Exploring a minibinder interface on restriction endonuclease subunit S

The target is restriction endonuclease subunit S from Mycobacteriaceae, or possibly one domain of it, and the binder is a 76-residue minibinder.

Target sequence: MGKLKLFRGKVISKLDIAASPGAYPIYSSSVHNHGLFGTYGRYMFDEELITWSVDGGGHFFYRPRHKFSVTNVCGYMRVLSNSISVPFLAYQLQALHSQLHFDYTLKAHPSVIRGAYHVRLPAIGEQQAIATALGDIDTEIGALKTRLLKACAIKAGMMQQLLTGRTRLPVEAAS

Starting binder: MKKAKLIKVDEDGNPVGFTYNAKSVSYDEKTGKAKVIYEDGEEDILNASDGLIKKKDGKLYLLYDIDAYLEVEFLD

Backbone model:
């Protein structure tokens, strides 16, 4: 327990964002788009963390090292031990979350997370192997989604070409 | 100190998310500070000078998520 430090992010207002435009991610309470709400020109972190949505019952995300911020409705967890794989822990927390009937009248503040989630940590080598296997599958899923989007765009382009006169038949003869 | 519900609403006041319970919500108009104490004992202190507190039609709104307003509905 002393190996994991849990916090909430800070309030980031529309005024803050407008004052510092830029490309650094802001993560908030949304479970969609991996919690990405927007971007601006400031960052709170440049480190490996786990984040979770405080509103909506605590969906957990692995955050590899990059420059980002989290809002006060997004929690973050700092891992202070070399015996813990951060991506493994994120997968385990998300699996535990999927099994819980979380009380949505409560915000998933750090104290609620500490009380609701009890992690089991195998040896670090096993943690790393599991995280690699799950990460490889997630990478393949992402690649398949990208291929699908590309294929859909190609199909739409072909339909546009074909429907604008690539094949011209007289209307009376085509029936 | 007054118990309250915090209702996530859009700009038109329509509920768009979950409702949360607050052990107490207070707003001091002289200092421009609102204090929220949640059922788990965590607190938020919000300043009107930061643009985080809105009053409209007799209702108090807390604006501390960039895509959300929390309407305060007092329960007493």
């Amino acid at each position: 327990m002393g190996k994991l430090k849990l916090f909430r992010g800070k309030v980031i207002s529309k005024l803050d964002i407008a004052a510092s435009p830029g490309a650094y991610p802001i993560y908030s309470s949304s479970v969609h788009n991996h919690g990405l709400f927007g971007t601006y020109g400031r960052y709170m972190f440049d480190e490996e963390l786990i984040t979770w949505s405080v509103d909506g019952g605590g969906h957990f995300f692995y955050r590899p090292r990059h420059k980002f911020s989290v809002t006060n409705v997004c929690g973050y967890m700092r891992v202070l031990s070399n015996s813990i794989s951060v991506p493994f822990l994120a997968y385990q927390l998300q699996a535990l979350h999927s099994q819980l009937h979380f009380d949505y009248t409560l915000k998933a503040h750090p104290s609620v997370i500490r009380g609701a989630y009890h992690v089991r940590l195998p040896a670090i080598g096993e943690q790393q192997a599991i995280a690699t296997a799950l990460g490889d599958i997630d990478t393949e899923i992402g690649a398949l989604k990208t291929r699908l989007l590309k294929a859909c765009a190609i199909k739409a382009g072909m339909m546009q070409q074909l429907l604008t006169g690539r094949t011209r038949l007289p209307v009376e003869a085509a029936s | 100190m007054k118990k309250a519900k915090l209702i996530k609403v859009d700009e038109d006041g329509n509920p768009v998310g979950f409702t949360y319970n607050a052990k107490s919500v207070s707003y001091d108009e002289k200092t421009g500070k609102a204090k929220v104490i949640y059922e788990d004992g965590e607190e938020d202190i919000l300043n009107a000078s930061d643009g985080l507190i809105k009053k409209k039609d007799g209702k108090l709104y807390l604006l501390y998520d960039i895509d959300a307003y929390l309407e305060v509905e007092f329960l007493d």

The site on the target mixes basic residues (R8, K14, K107), acids (D16, D55), other polar groups (S28, N72, H109, S111) and hydrophobic side chains (V11, I17, F37, V73). All structures and outcomes here are computed, so a prediction rather than a bench measurement decides each verdict. Each mutant is made from, and compared with, the best binder so far, called the working design. Swaps always refer to the binder.

The first mutant, Y20->H + D44->E, computes as negative for binding. In the starting design, Y20 lies against target D55, L106 and K107, while binder D44 forms a salt bridge with target R8. Histidine offers a smaller ring, and glutamate holds the same charge farther out. Either could spoil the fit, but the mutant cannot be placed reliably on the target, so this is only an inference.

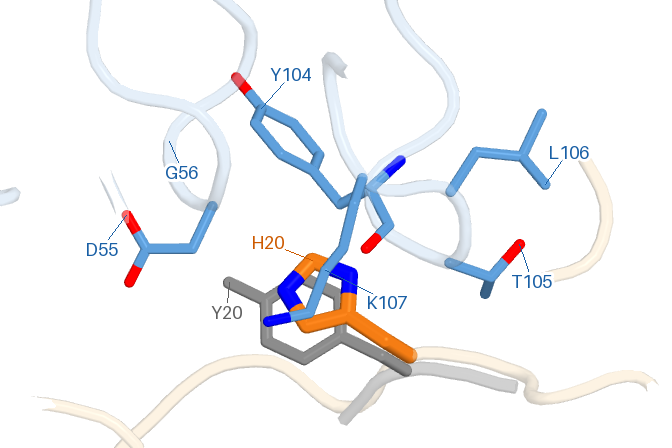
Y20->H near target D55, L106 and K107, with the old side chain gray, the new one orange and target residues blue. Only one of the repeated predictions is pictured each time, with dashes for its possible hydrogen bonds; a bond that most other predictions lack is treated as absent in the text.

For G51->Y + L52->E, predicted affinity is about unaltered. The new tyrosine in this binder loop reaches target L15, while the glutamate gives up leucine's contact with target V11. Elsewhere, binder K8 gains a salt bridge to target D55, and binder Y20 loses some packing. Gains and losses plausibly cancel, and the working design stays as it is.

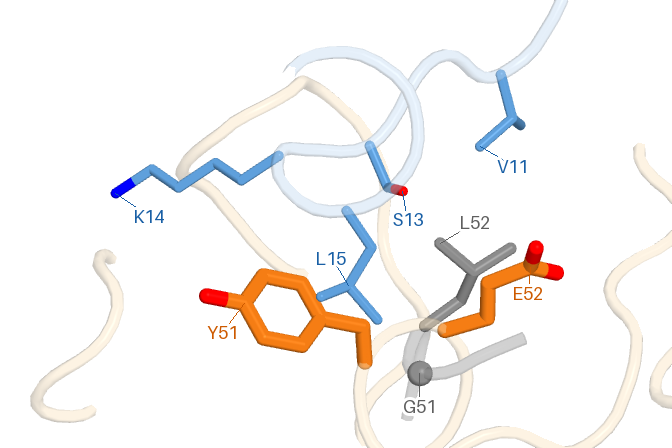
G51->Y + L52->E beside target V11, S13, K14 and L15.

With D40->N + I66->K + D67->S introduced, predicted affinity falls, and no dependable complex emerges. Binder D40 normally hydrogen-bonds to target H109 and S111. In another loop, binder I66 nestles among target I17, I26 and F37, and binder D67 also leans on that phenylalanine. A lysine in such greasy surroundings looks costly, though the three swaps cannot be judged separately.

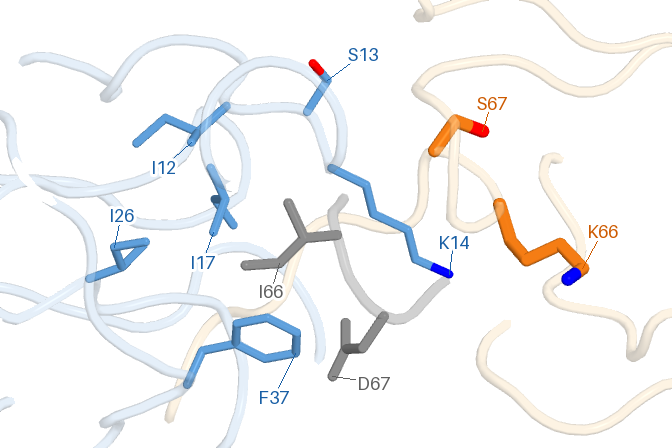
I66->K + D67->S, laid onto the earlier design's pose, near target I17, I26 and F37.

Y38->F + E42->Y is predicted to disfavor complex formation. Binder Y38, on strand 3, rests against target K107 and H109, and binder E42, on strand 4, pairs with target R8. The swaps remove a hydroxyl and a negative charge. Losing the salt bridge is a reasonable suspect, but the mutant's position is too uncertain to check.

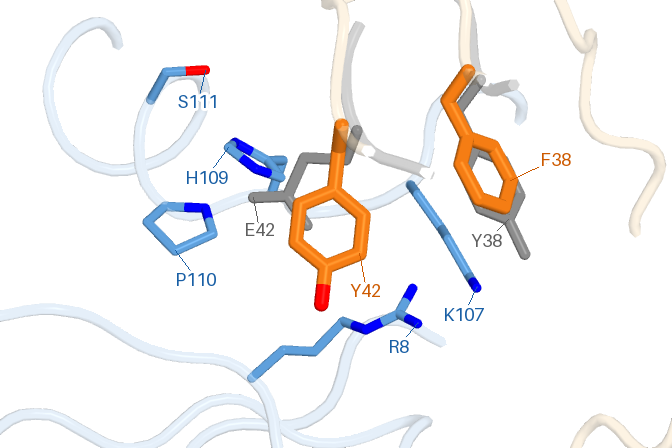
Y38->F + E42->Y with target R8, K107 and H109.

Against the working design, D40->V + D65->W computes as a loss for binding. Valine's side chain cannot make aspartate's hydrogen bonds to target H109 and S111. On strand 6, a bulky tryptophan replaces a small acid that bonds to target S28 and touches target V73. Both polar attachments are probably disturbed, although the prediction settles on no clear arrangement.

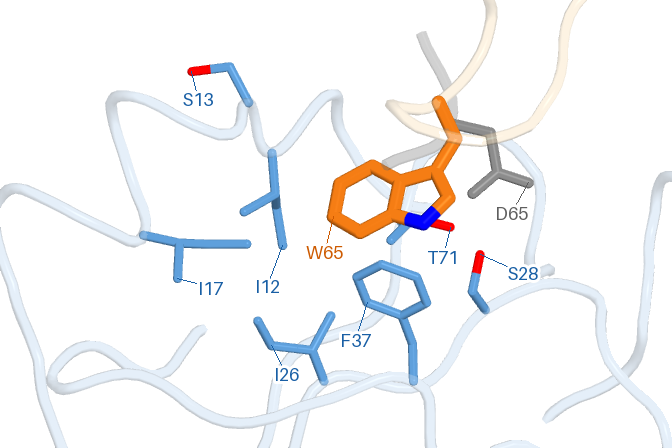
D65->W among target I17, I26, S28, F37 and T71.

Expected affinity for L46->V + D65->L is compromised. Binder L46 only grazes target V11, whereas leucine at binder position 65 cannot supply the side-chain hydrogen bond to target S28. Again there is no trustworthy complex to inspect. Both hydrophobic replacements of D65 accompany a decline, which suggests a polar preference, though each comes with another swap.

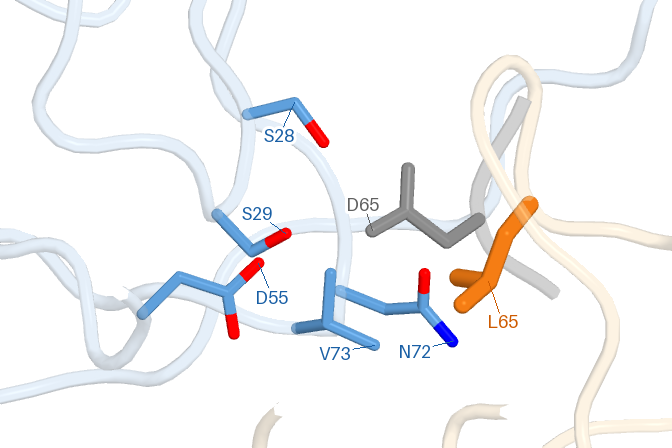
D65->L near target S28, S29, N72 and V73.

With K8->Q + D44->M in place, modelled affinity drops. Binder K8, on strand 1, has no consistent partner in the starting design, while methionine at binder position 44 removes an acid that pairs with target R8. That lost pairing is the more visible explanation, but the mutant's placement is unresolved and the lysine may matter too.

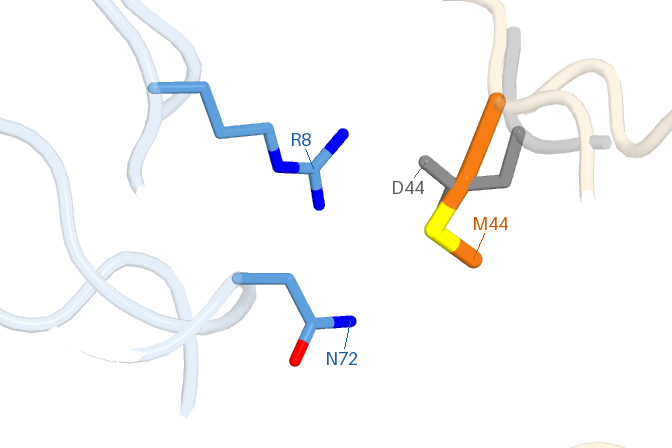
D44->M beside target R8 and N72.

F18->G + D50->Q is predicted to favor complex formation, and this mutant becomes the working design. Both swaps lie in loops. Binder F18 had rested on target Y104, and binder D50 had brushed target L15. Neither replacement makes a lasting contact, and binder D40 also loses its hydrogen bond to target S111. The contacts do not explain this gain.

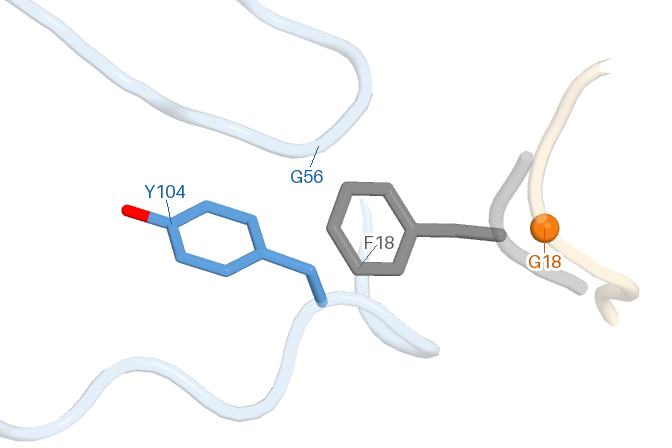
F18->G next to target G56 and Y104.

E11->R + Y38->L computes as strongly negative for binding. In the working design, binder loop residue E11 forms a salt bridge with target K14, so arginine would turn attraction into repulsion. Leucine meanwhile takes away the flat ring that lies against target K107 and H109. Either could hurt, and there is no credible bound structure to help distinguish them.

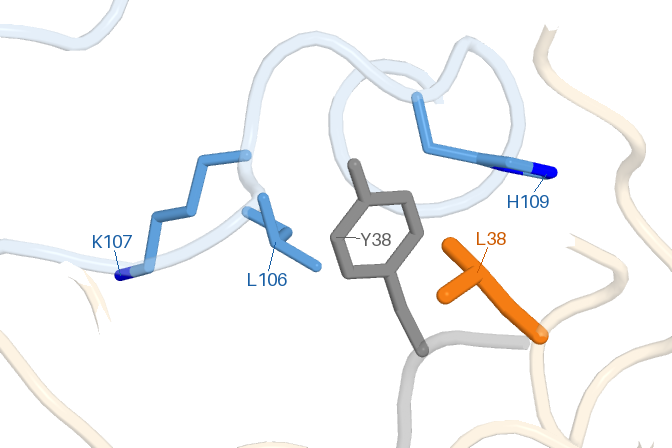
Y38->L with target L106, K107 and H109.

Predicted affinity for Y64->D is greatly improved. The tyrosine, on strand 6, had hydrogen-bonded to target D55 and K107 and pressed against target D55 and V73. Aspartate instead makes a salt bridge with target K107 and a hydrogen bond to target N72, and binder D40 regains its bond to target S111. The new acid sits close to the like charge of target D55, but pairing with the lysine apparently outweighs that cost. This swap comes alone, so the credit is its own, and it is carried forward.

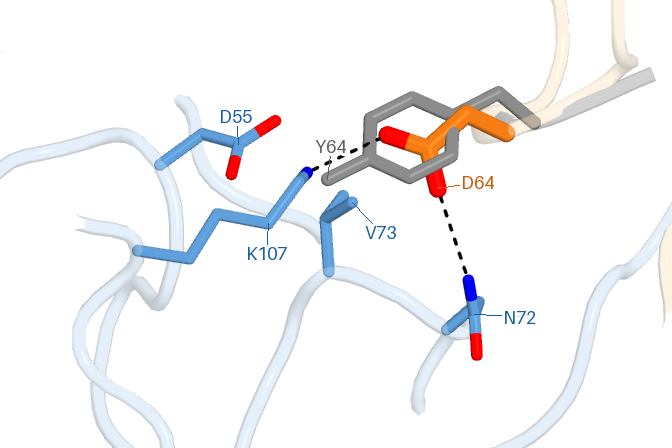
Y64->D among target D55, N72, V73 and K107.

With E43->D + L46->F introduced on strand 4, computed affinity falls. Binder position 43 holds target R8 through its backbone, so that hydrogen bond survives. Phenylalanine loses leucine's light touch on target V11 and N72. Binder D40 and D44 also lose hydrogen bonds to target S111 and N72, respectively, suggesting that the swaps unsettle their neighbors.

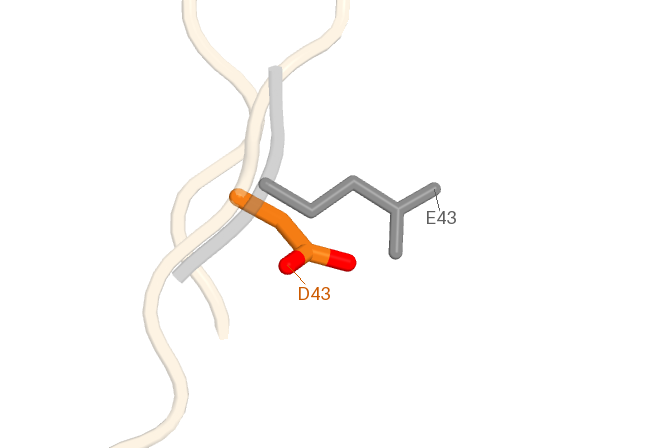
E43->D, with no target residue close enough to be drawn.

E11->R + E42->N + L70->Q is expected to disfavor complex formation strongly. The new arginine sits near the like charge of target K14. The asparagine keeps contact with target H109 and S111 but forfeits the salt bridge to target R8, and binder D40 loses its hydrogen bonds to the target. Binder position 70 merely skims target K107 before and after. The broken charge pairs offer the likeliest explanation.

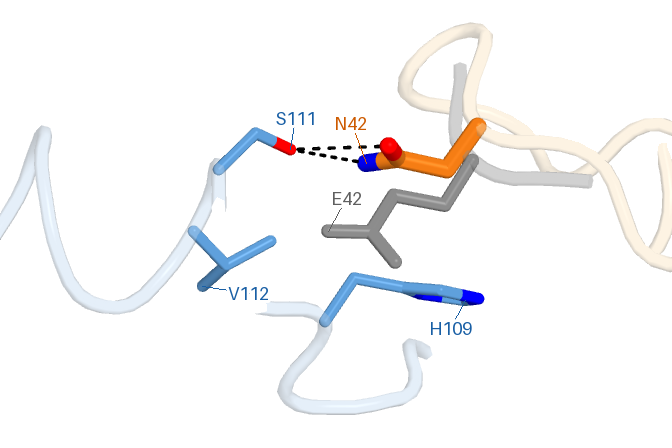
E42->N near target H109, S111 and V112, with the old binder laid onto the new pose.

Y20->N + D40->H + L70->V computes as a large loss for binding. Asparagine is too small to cover target D55 and T105 through K107 as tyrosine does, and histidine replaces the acid that bonds to target H109 and S111. Binder L70 has little contact to lose. Suspicion falls on the first two swaps, though the mutant's binding geometry remains undetermined.

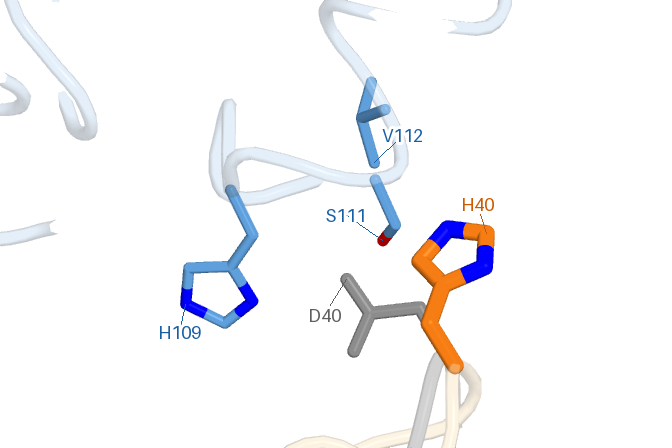
D40->H, laid onto the earlier design's pose, beside target H109, S111 and V112.

For E42->Y + L63->E, modelled affinity is badly compromised. Tyrosine lies against target R8, H109 and P110 but cannot form glutamate's salt bridge, and binder E43 loses its backbone bond to the same arginine. On strand 6, the new glutamate abandons leucine's packing against target V11 and S13. Every uncharged replacement of binder E42 has accompanied a decline, which hints that packing there cannot stand in for charge.

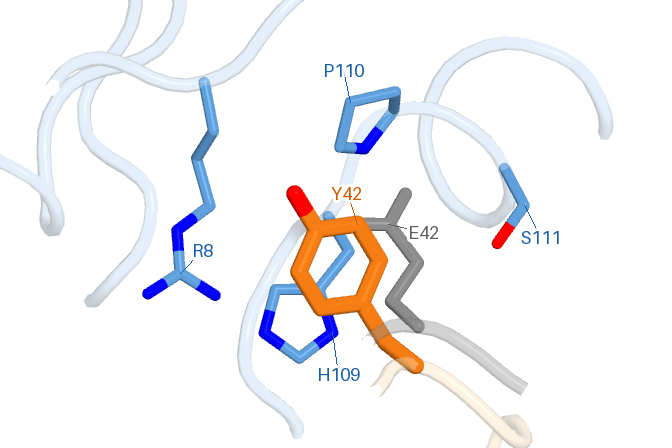
E42->Y with target R8, H109, P110 and S111.

With Y20->W + E42->D introduced, predicted affinity rises, and both swaps join the working design. Tryptophan, on strand 2, covers the same target residues as tyrosine (D55, T105, L106 and K107), perhaps more fully. Aspartate gives up contacts with target P110 and S111 but keeps the salt bridge to target R8. Binder D40 again loses its bond to target S111, so that bond seems dispensable. Either swap could account for the gain.

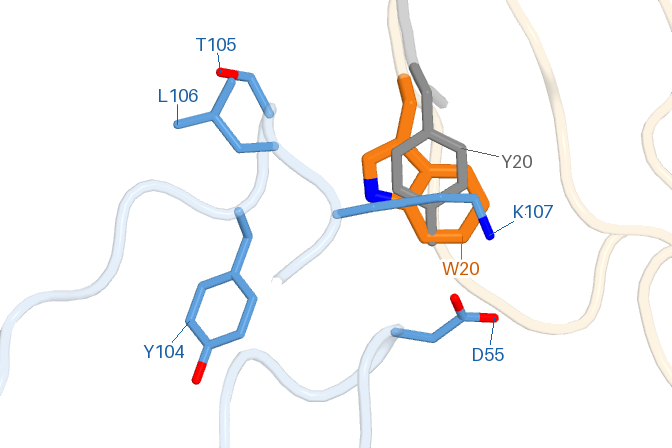
Y20->W against target D55, T105, L106 and K107.

T19->R + N47->D + L52->A is predicted to favor complex formation, and all three swaps are kept. They do little directly: the arginine, like the threonine, only brushes target Y104 and T105, binder position 47 still has no regular partner, and the alanine just reaches target V11. Binder Q50, however, now hydrogen-bonds to target D16 and the backbone of target V11, and through its own backbone to target S13. This loop may have settled closer, outweighing losses such as the bond from binder D64 to target N72.

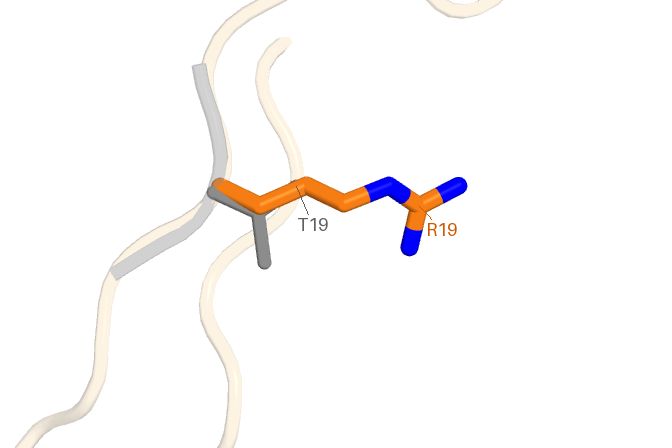
T19->R, with no target residue near enough to be drawn.

K8->D computes as strongly negative for binding. In the working design, binder K8 forms a salt bridge with target D55, whereas aspartate finds no stable partner. The bridge from binder E11 to target K14 also disappears, and new hydrogen bonds from binder D65 to target S29 and T71 do not compensate. As a lone swap, this is good evidence that the position favors a positive charge opposite the target's acid.

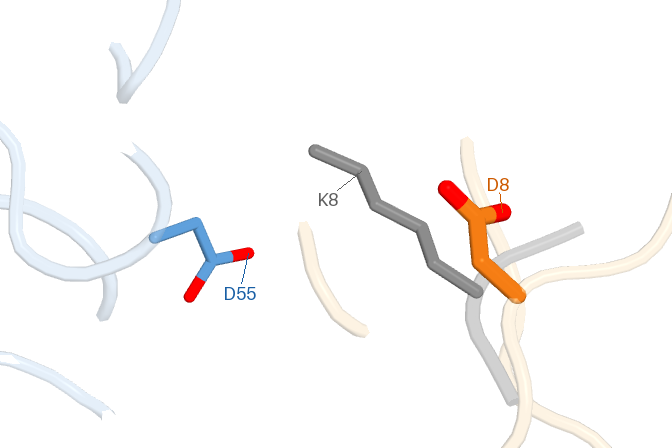
K8->D beside target D55.

The best design overall carries F18->G + T19->R + Y20->W + E42->D + N47->D + D50->Q + L52->A + Y64->D. It is predicted to bind far better than the start, with a confidently modelled interface.

Final binder: MKKAKLIKVDEDGNPVGGRWNAKSVSYDEKTGKAKVIYEDGDEDILDASQGAIKKKDGKLYLLDDIDAYLEVEFLD

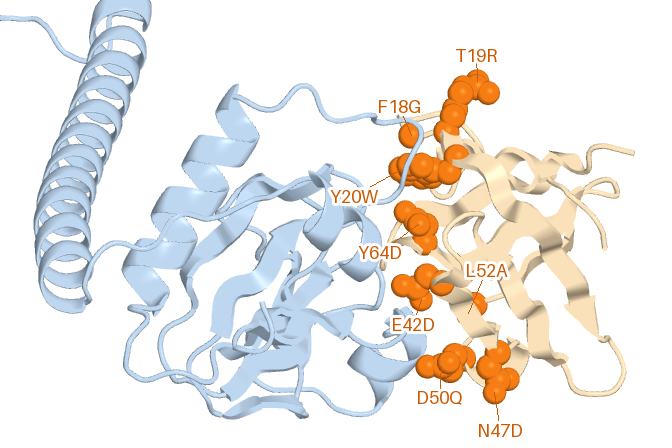
The whole final complex, with the target pale blue, the binder pale orange and side chains that differ from the start as orange spheres.

Against this target, the predictions favor matched charges: acids at binder positions 42 and 44 for target R8, at 64 for target K107 and at 11 for target K14, plus a lysine at binder position 8 for target D55. Single swaps support the choices at 8 and 64, while the rest are inferred from combined swaps and contacts.

Around those charges, the predictions favor a large aromatic at binder position 20 over target T105 through K107, tyrosine at 38 against target K107 and H109, and hydrophobic side chains at 63 and 66, the latter facing target I17 and F37. Binder aspartates at 40 and 65 and glutamine at 50 supply hydrogen bonds. The changes to avoid are reversing or neutralizing paired charges, shrinking the aromatics at 20 and 38, charging 63 or 66, and making 40 or 65 hydrophobic, all of which accompany weaker predicted binding.